# Paired substitutions in a nanobody directed at an actinomycete thioesterase family protein

The site studied here poses a mixed chemical problem. Its centre is a shallow, greasy helical surface formed by L88, A89, A92 and A93 of the target, with L34 on a neighbouring strand. Charged groups surround it: D85, R36, D35 and D97, with R108 further out. A binder must cover the small hydrophobic residues while giving each nearby charge a suitable partner. The target is a thioesterase family protein from Actinomycetes, possibly a single domain of it.

Everything reported below, structures and outcomes alike, was computed by modelling the complexes and judging their interfaces; nothing was measured.

Target sequence: MGRWRLGLFTAEHHLAYYSELREGDSFSVHARVLDRSDKAVHMMTFLLDRERDRLSNTLEILLVHVDLEQRRATPLPRDIATALDGFLAMSAALGWDAPTCGAMRIRR

The binder is a nanobody, numbered sequentially along the chain shown.

Starting nanobody sequence: EVQLVESGGGLVQPGGSLRLSCAASGGTSSIYIMGWFRQAPGKEREFVAAIVWRTGSAAYADSVKGRFTISADNSKNTAYLQMNSLKPEDTAVYYCAKYRGPRYRDWGQGTLVTVSS

The predicted pose of the binder on its target:
Amino acid sequence: MGRWRLGLFTAEHHLAYYSELREGDSFSVHARVLDRSDKAVHMMTFLLDRERDRLSNTLEILLVHVDLEQRRATPLPRDIATALDGFLAMSAALGWDAPTCGAMRIRR
Amino acid sequence: EVQLVESGGGLVQPGGSLRLSCAASGGTSSIYIMGWFRQAPGKEREFVAAIVWRTGSAAYADSVKGRFTISADNSKNTAYLQMNSLKPEDTAVYYCAKYRGPRYRDWGQGTLVTVSS
Repeated sequence: MGRWRLGLFTAEHHLAYYSELREGDSFSVHARVLDRSDKAVHMMTFLLDRERDRLSNTLEILLVHVDLEQRRATPLPRDIATALDGFLAMSAALGWDAPTCGAMRIRR
Repeated sequence: EVQLVESGGGLVQPGGSLRLSCAASGGTSSIYIMGWFRQAPGKEREFVAAIVWRTGSAAYADSVKGRFTISADNSKNTAYLQMNSLKPEDTAVYYCAKYRGPRYRDWGQGTLVTVSS
């Protein structure tokens, strides 16, 4: 019997604001997986203002999969990696570049 | 650094077929996702299809679904685009590109496809 020994650890994030979203406004959240390695994921979320049909903000994130007991990066489980590859293919099919900050990337 | 070379373009009648090839050399062990794009005169480059190198999972632009098939042969470091039921609107220079997140970064020189009666 064991407890959860794995975690996702935010290594970097960058939040960019484009327009105000007020309390009570309708919004939607969309995500793109931009890249992954065996141990890390680079992604971006988009907060869309449904009231004004415009982008409110983006959150760019670099996540690292970590063994919490050993306190080191560890490979993503195979089923998670496979799902991420599916999302990455969908993201790559959009054909437009995500508005990344330029300073965040997966090292290989 | 990967080098990409497209081939297989040419002149074909509407309803015809062509198979494009994209041969990769250099840093091919880093290939993860390969894509095909196209650019008609006076238009912006547009996405056509992409394939995840390891799994063969593919995605397509709506305009080509059911007509085009992307595939990869890992032993030859080559991606293919089988284009069936070609239409005059498919006339463009076709480019292959290697995805190096978060974008497509390595591009071939292109191969011209002309669909004309």

In the starting model, Y32 and I33 of CDR1 and V52 of CDR2 met the helix, and R54 of CDR2 paired with D85 while lying close to the like-charged R36. In CDR3, Y99 and P102 covered L34, R103 paired with D97, and Y104 sat against A92. Substitutions were made two at a time on the best design so far, called the parent.

## I33L/Y99G

The first design changed I33, which rested on target residues L88 and A92, to leucine, and Y99 to glycine. Y99 lay against L34, L88 and A92 and hydrogen-bonded to the backbone of L34. The pair was predicted to bind far worse, and the parent was kept. The model no longer placed the binder with confidence, so no new contacts could be read. Since leucine resembles isoleucine, removal of the whole tyrosine side chain is the likelier cause, though the pair does not prove it.

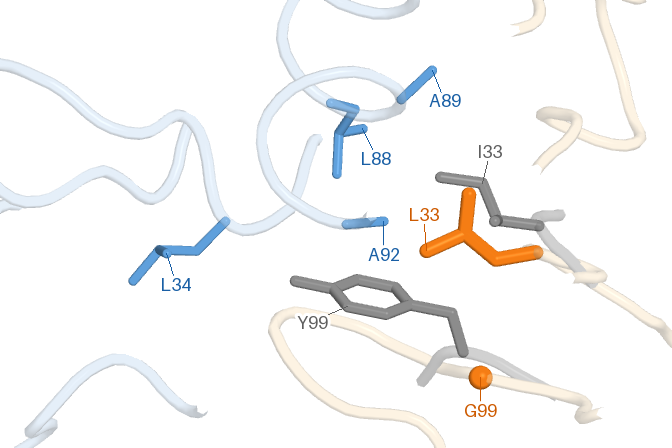
I33L/Y99G near target residues L34, L88, A89 and A92, with the old side chains gray, the new ones orange and the target blue. Only one of the repeated predictions is pictured each time, with dashes for its possible hydrogen bonds; some don't hold up in repeat predictions, and the text doesn't count them.

## R54G/Y99H

Here R54, salt-bridged to the target's D85 but near the like charge of R36, became glycine. Y99, with the L34, L88 and A92 contacts described above, became histidine. This design ranked far worse than the unchanged parent, again without a dependable placement. Glycine removed the partner of D85 and histidine replaced a larger aromatic ring; either loss may have contributed.

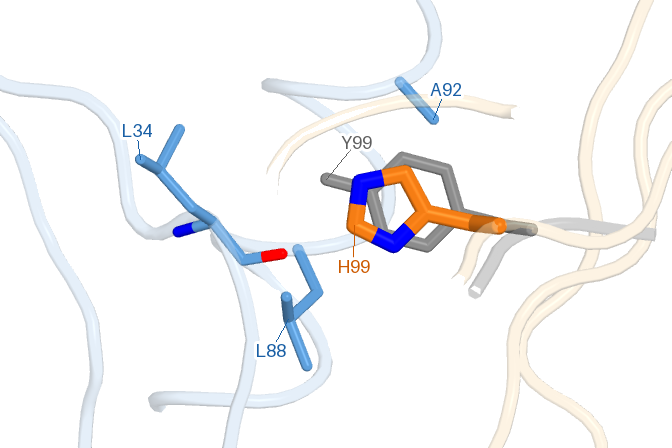
Y99H beside target residues L34, L88 and A92.

## I31T/I33T

Both substitutions fell in CDR1. I31 had no steady contact with the target, whereas I33 rested on L88 and A92. Threonine at both positions ranked better, and this design became the parent. T31 came near R108, and T33 kept only light contact with L88 and A92. Elsewhere, Y32 lost its contacts with D85 and L88, while V52 reached L88, R54 lay along R36, and T55 hydrogen-bonded to D85. Smaller, more polar side chains may have let CDR2 sit closer to the helix, but the two changes cannot be separated.

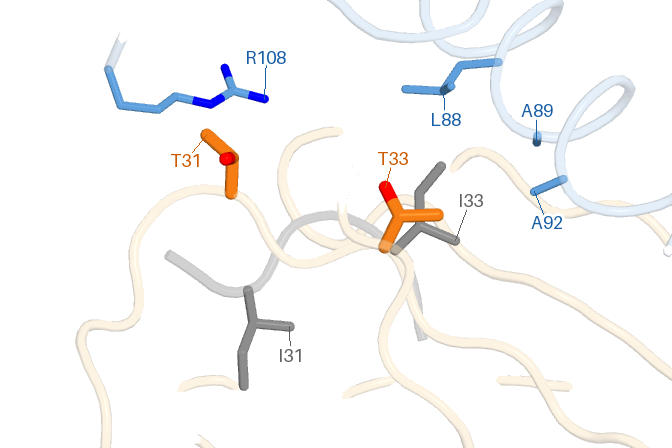
I31T/I33T with target residues L88, A89, A92 and R108.

## R54S/Y99F

In the new parent, R54 lay against R36 and D85 and kept its salt bridge with D85. Y99 hydrogen-bonded to the backbone of L34 and covered L88 and A92. Serine and phenylalanine, respectively, replaced them. The modelled interaction became weaker, so the parent stood. S54 still hydrogen-bonded to D85, but F99 touched only A92. Phenylalanine lacks tyrosine's hydroxyl, which probably explains the lost hydrogen bond to L34.

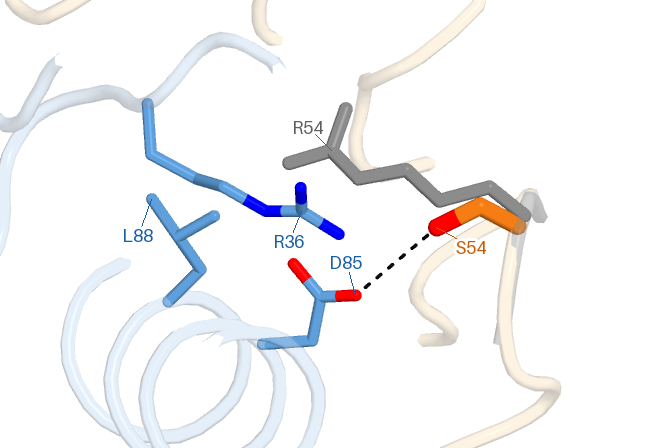
R54S, from the R54S/Y99F design, facing target residues R36, D85 and L88.

## G101Y/R105A

G101 of CDR3 made slight contact with the target's L34 and D35, and the binder's own R105 had no steady contact. They were changed to tyrosine and alanine. The design came out far behind the parent, which was retained, and the model gave no trustworthy placement. Tyrosine is much bulkier than glycine and may have crowded the loop against the strand, although a contribution from R105A cannot be excluded.

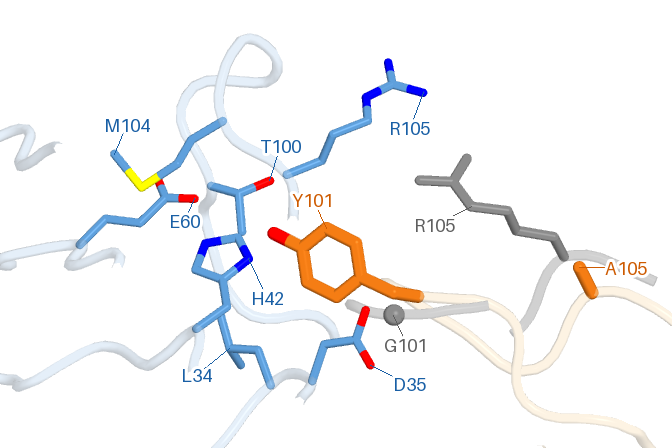
G101Y/R105A near target residues L34, D35, H42, E60, T100, M104 and R105.

## R103Y/Y104F

R103 formed a salt bridge with the target's D97 and a hydrogen bond with T100. Its neighbour Y104 lay on A92 and hydrogen-bonded to that residue's backbone. Tyrosine at 103 and phenylalanine at 104 were expected to hurt binding badly, and the parent was unchanged. The binder's position could not be modelled with confidence. One change removed the positive charge opposite D97 and the other removed a hydroxyl, so the design probably lost polar anchoring at two adjacent points.

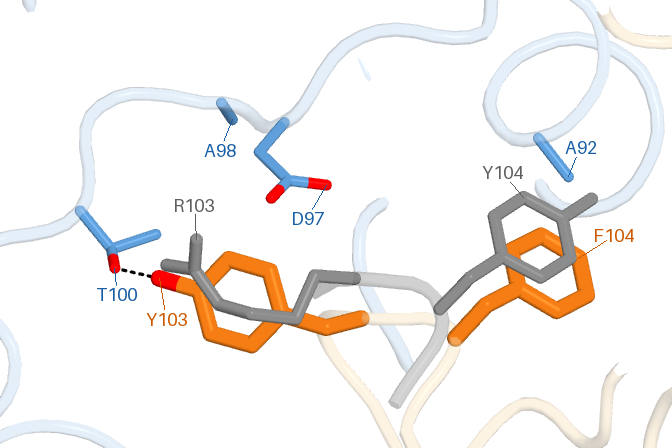
R103Y/Y104F around target residues A92, D97, A98 and T100.

## R54E/R103Q

This design reversed the charge at position 54, where arginine was paired with D85 and close to R36. It also neutralised R103, the partner of D97 and T100. The prediction was level with the parent, so neither substitution was carried forward. E54 formed a salt bridge with R36, while Q103 kept only a light touch on D97. The new ionic pair with R36 may have offset those lost at D85 and D97.

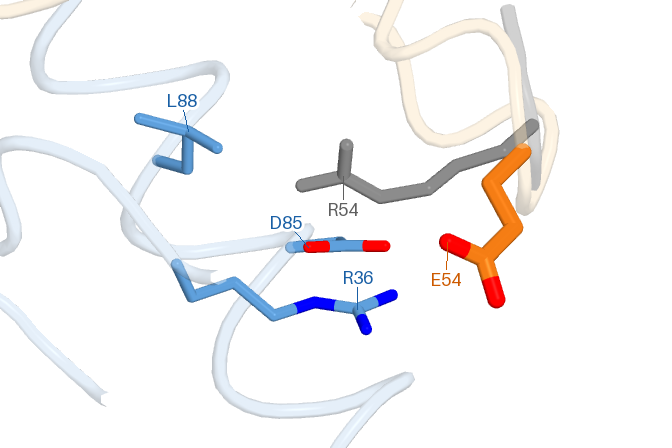
R54E, from the R54E/R103Q design, with target residues R36, D85 and L88.

## Y99G/R103P

Two CDR3 contact residues were replaced together: Y99, seated on L88 and A92 and bonded to the L34 backbone, by glycine, and R103, bound to D97 and T100, by proline. Predicted binding was far worse, leaving the parent in place, and no reliable arrangement emerged. The design gave up both an aromatic side chain and a positive charge, a likely but unseparated cause.

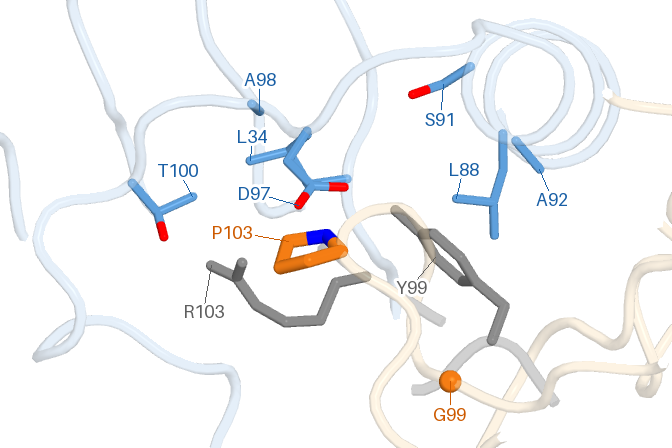
Y99G/R103P near target residues L34, L88, S91, A92, D97, A98 and T100.

## R54S/R100S

R54 still bridged to D85 and lay beside R36; R100 in CDR3 had no steady contact with the target. Both arginines became serine. This design ranked better and became the parent. S54 hydrogen-bonded to both R36 and D85, while S100 remained out of steady contact. A small neutral polar group can serve both charged neighbours without repelling R36, which may account for the gain. The contacts show no role for R100S, but it was not tested alone.

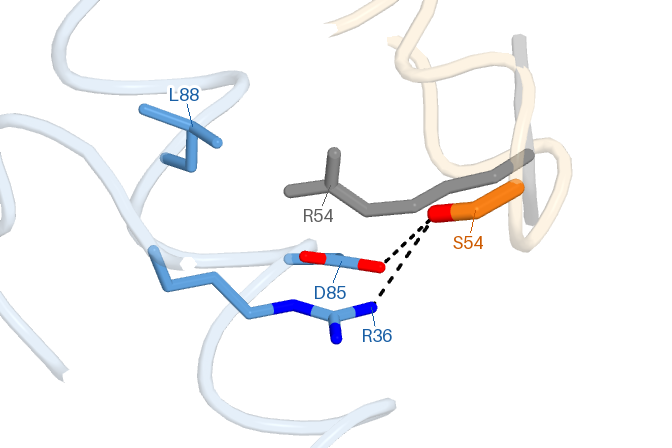
R54S, from the R54S/R100S design, between target residues R36 and D85, with L88 nearby.

## S54Q/S57F

The next design altered two CDR2 serines: S54, hydrogen-bonded to R36 and D85, became glutamine, and S57, resting against D85, became phenylalanine. It was predicted to bind worse than the parent, which remained in use. Q54 made only faint contact with R36 and D38, and F57 spread over D85 and G86. The loss of both hydrogen bonds at position 54 probably outweighed the added aromatic surface beside an acidic residue.

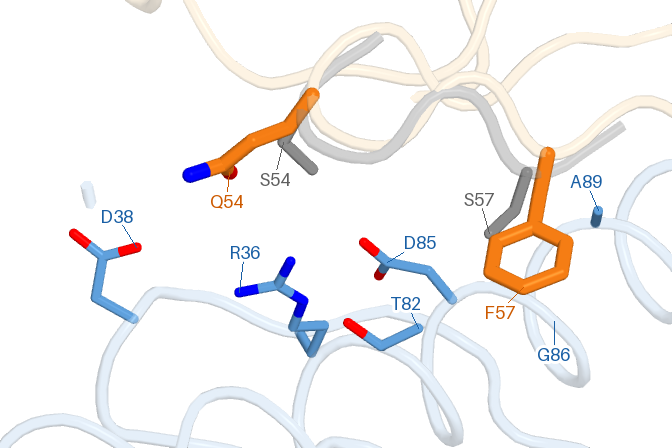
S54Q/S57F with target residues R36, D38, T82, D85, G86 and A89.

## S30D/S57N

S30 of CDR1 lay loosely near R108, and S57 rested against D85. Aspartate and asparagine took their places. The result fell behind the parent, so the substitutions were not kept. D30 gained no firmer hold on R108, despite its opposite charge. N57 extended its contact to G86, and Y99 picked up a hydrogen bond to S91. These contacts do not explain the poorer prediction.

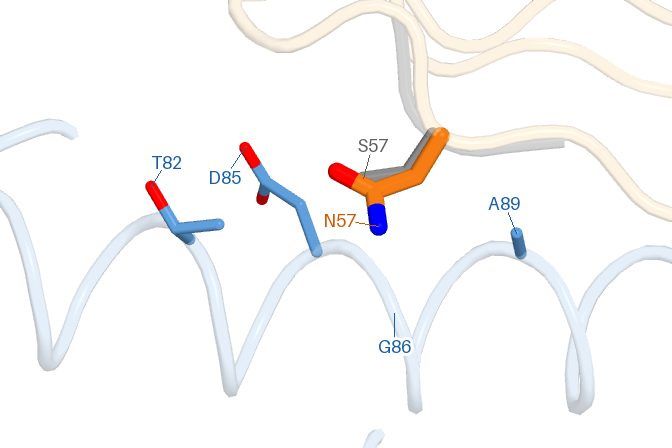
S57N, from the S30D/S57N design, beside target residues T82, D85, G86 and A89.

## A58S/A59P

A58 had a glancing contact with A89, while A59 sat directly against it. Serine replaced the first and proline the second. The modelled interaction weakened, and the parent was retained. S58 lost its contact, although P59 covered both A89 and A93. Nearby, V52 lost L88, T55 lost its hydrogen bond to D85, and S57 moved off D85. Proline restricts the backbone and may have disturbed these CDR2 neighbours.

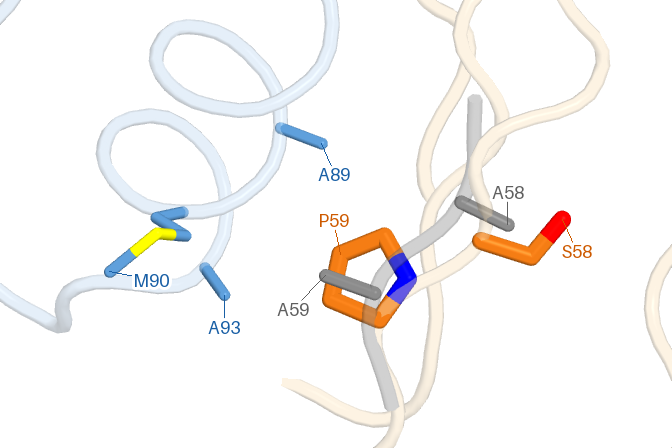
A58S/A59P over target residues A89, M90 and A93.

## A58M/G101K

This design enlarged A58, which grazed A89, to methionine, and G101, which lightly met L34 and D35, to lysine. It ranked far worse, and the parent did not change. K101 did form a salt bridge with D35, and M58 lightly met G86, but the whole binder shifted. F37, A59 and Y104 found new contacts, whereas V52 left L88 and A89 and S54 lost its bond to R36. The added bulk may have forced the shift, at a cost greater than the value of one new ionic pair.

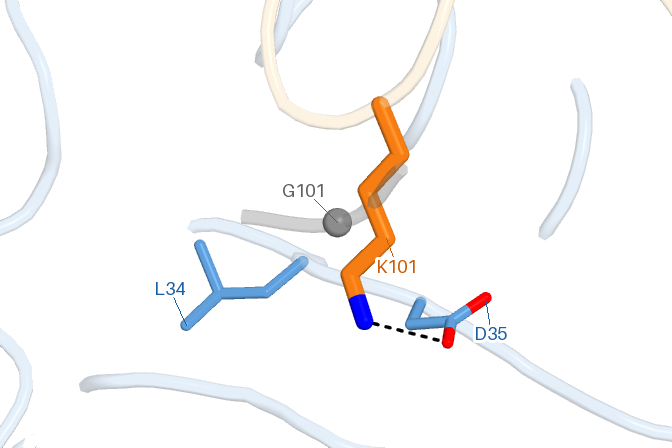
G101K, from the A58M/G101K design, near target residues L34 and D35.

## T31M/P102L

T31 lay loosely near R108, and P102 rested on L34 and T100. Methionine and leucine replaced them. This design was expected to bind less well than the parent, which was kept. M31 drifted towards R36, and L102 covered L34, H42 and T100, but Y99 lost its hydrogen bond to the L34 backbone. The extra hydrophobic contact apparently did not repay that polar loss.

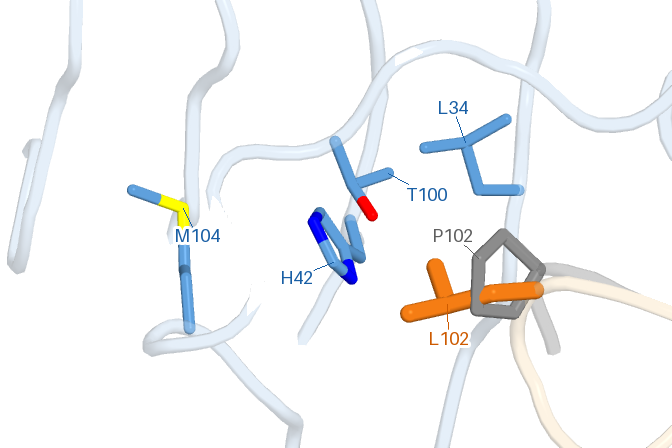
P102L, from the T31M/P102L design, with target residues L34, H42, T100 and M104.

## T33R/P102G

T33, in light contact with L88 and A92, became arginine; P102, resting on L34 and T100, became glycine. The design fell far behind in the prediction, and the parent stayed. R33 paired with D35, bonded to the backbone of R36 and lay on L88, but it also sat close to the positive charges of R36 and R108. G102 formed a backbone-to-backbone hydrogen bond with A98. Y99 exchanged its L34 bond for bonds to R32 and S91, and R103 reached the backbone of A98. Like-charge repulsion around R33 is a plausible reason that so many new contacts brought no benefit.

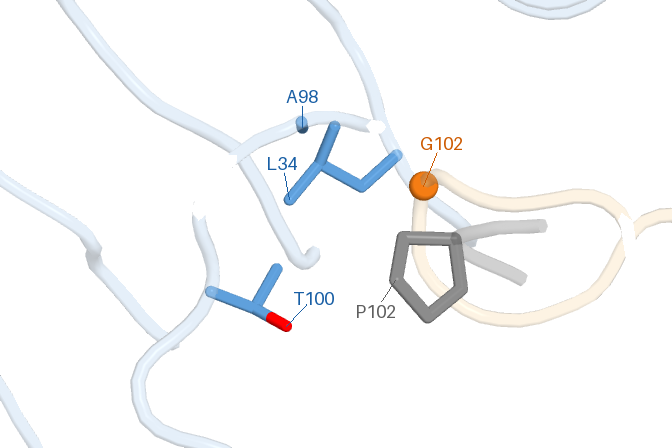
P102G, from the T33R/P102G design, beside target residues L34, A98 and T100.

## A59P/Y99V

A59 sat against A89, and Y99 covered L88 and A92 while bonding to the L34 backbone. They became proline and valine. Predicted binding dropped far below that of the parent, which was left as it was, and the binder could not be placed confidently. Valine is hydrophobic but has neither the aromatic ring nor the hydroxyl of tyrosine, a probable though not isolated cause.

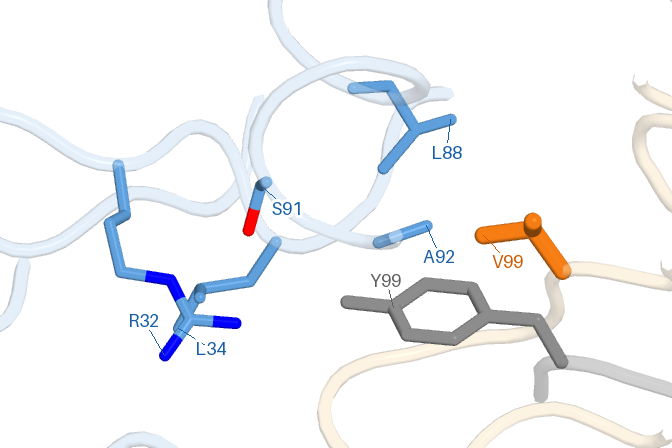
Y99V, from the A59P/Y99V design, near target residues R32, L34, L88, S91 and A92.

## S57R/Y104I

S57, against D85, was replaced by arginine. Y104, which lay on A92 and hydrogen-bonded to its backbone, was replaced by isoleucine. The design ranked worse, so the parent was carried on. R57 bonded to the backbone of T82 and lay over D85 and G86, while I104 kept only a hydrogen bond from its own backbone to D97. Y99 moved its bond from L34 to the backbone of A92 and left L88, and F37 met G95. Isoleucine's side chain cannot hydrogen-bond, so the lost hold on A92 may have mattered most.

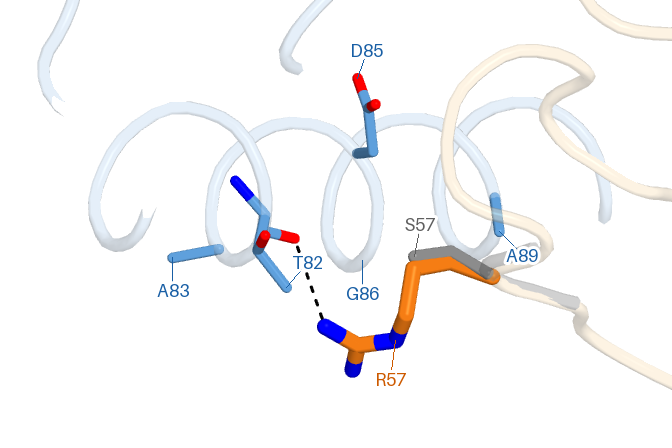
S57R, from the S57R/Y104I design, with target residues T82, A83, D85, G86 and A89.

## G101S/P102G

The last design changed adjacent CDR3 residues: G101, lightly touching L34 and D35, to serine, and P102, resting on L34 and T100, to glycine. It came out ahead in the prediction and replaced the parent. The backbone of S101 hydrogen-bonded to D35, and that of G102 to the backbones of L34 and A98. Y99 gave up its bond to L34 for bonds to R32 and S91, and F37 met G95. Glycine is more flexible than proline, which may have let the loop align with the target's backbone.

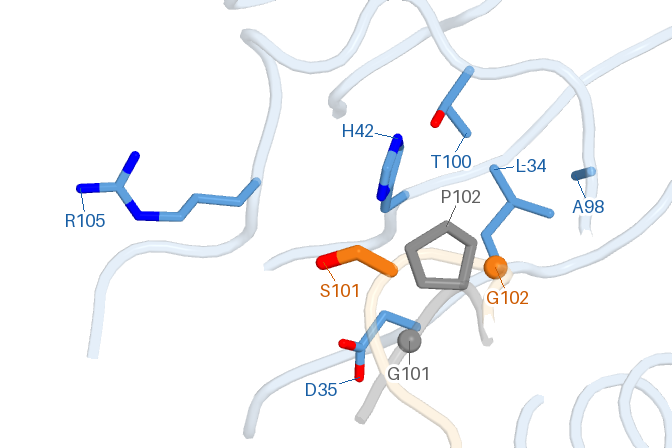
G101S/P102G around target residues L34, D35, H42, A98, T100 and R105.

## The final design

This last parent was the best overall. It carried I31T, I33T, R54S, R100S, G101S and P102G, and ranked far better than the starting nanobody, with moderate confidence in its modelled interface.

Final nanobody sequence: EVQLVESGGGLVQPGGSLRLSCAASGGTSSTYTMGWFRQAPGKEREFVAAIVWSTGSAAYADSVKGRFTISADNSKNTAYLQMNSLKPEDTAVYYCAKYSSGRYRDWGQGTLVTVSS

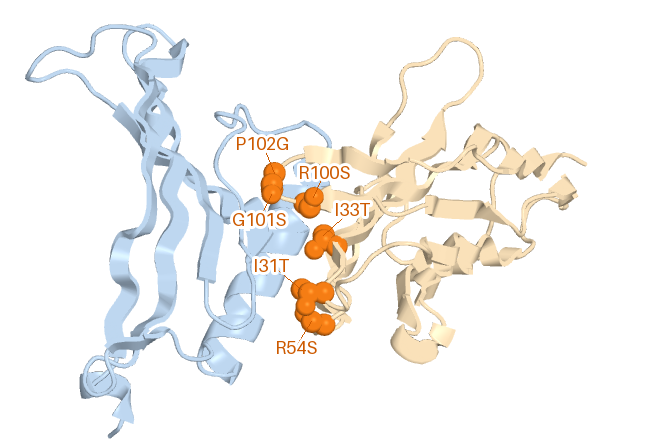
The whole final complex, with the target pale blue, the binder pale orange and the side chains that differ from the start shown as orange spheres.

## What this target wants from a binder

Because substitutions always came in pairs, these lessons describe what the predictions favor, not proven single effects.

The helical centre appears to want a large aromatic residue with a hydroxyl at position 99. Tyrosine covered L88 and A92 and found polar partners at L34 or at R32 and S91; every design replacing it with glycine, histidine, phenylalanine or valine ranked worse. Y104 played a similar part at A92, and neither phenylalanine nor isoleucine appeared in a successful pair there.

Around D85 and R36, small polar CDR2 side chains were favored. Serine at 54 could bond to both charges, and T55 added a bond to D85. S57 is best left alone, since phenylalanine, asparagine and arginine all came in weaker designs. Small alanines at 58 and 59 suited the surface near A89, and proline at 59 should be avoided.

In CDR1, threonine at 31 and 33 was favored as a pair. Arginine at 33 risks repulsion from R36 and R108, even though it can reach D35.

In CDR3, the strand beside L34 and D35 favored a compact loop that bonds through its backbone, as with S101 and G102. Tyrosine or lysine at 101 belonged to much weaker designs. Glycine at 102 did well beside S101 but not beside R33, so its value depended on its company. Finally, R103 suited D97 and T100: tyrosine and proline there accompanied large losses, while glutamine, tested with R54E, made no clear difference.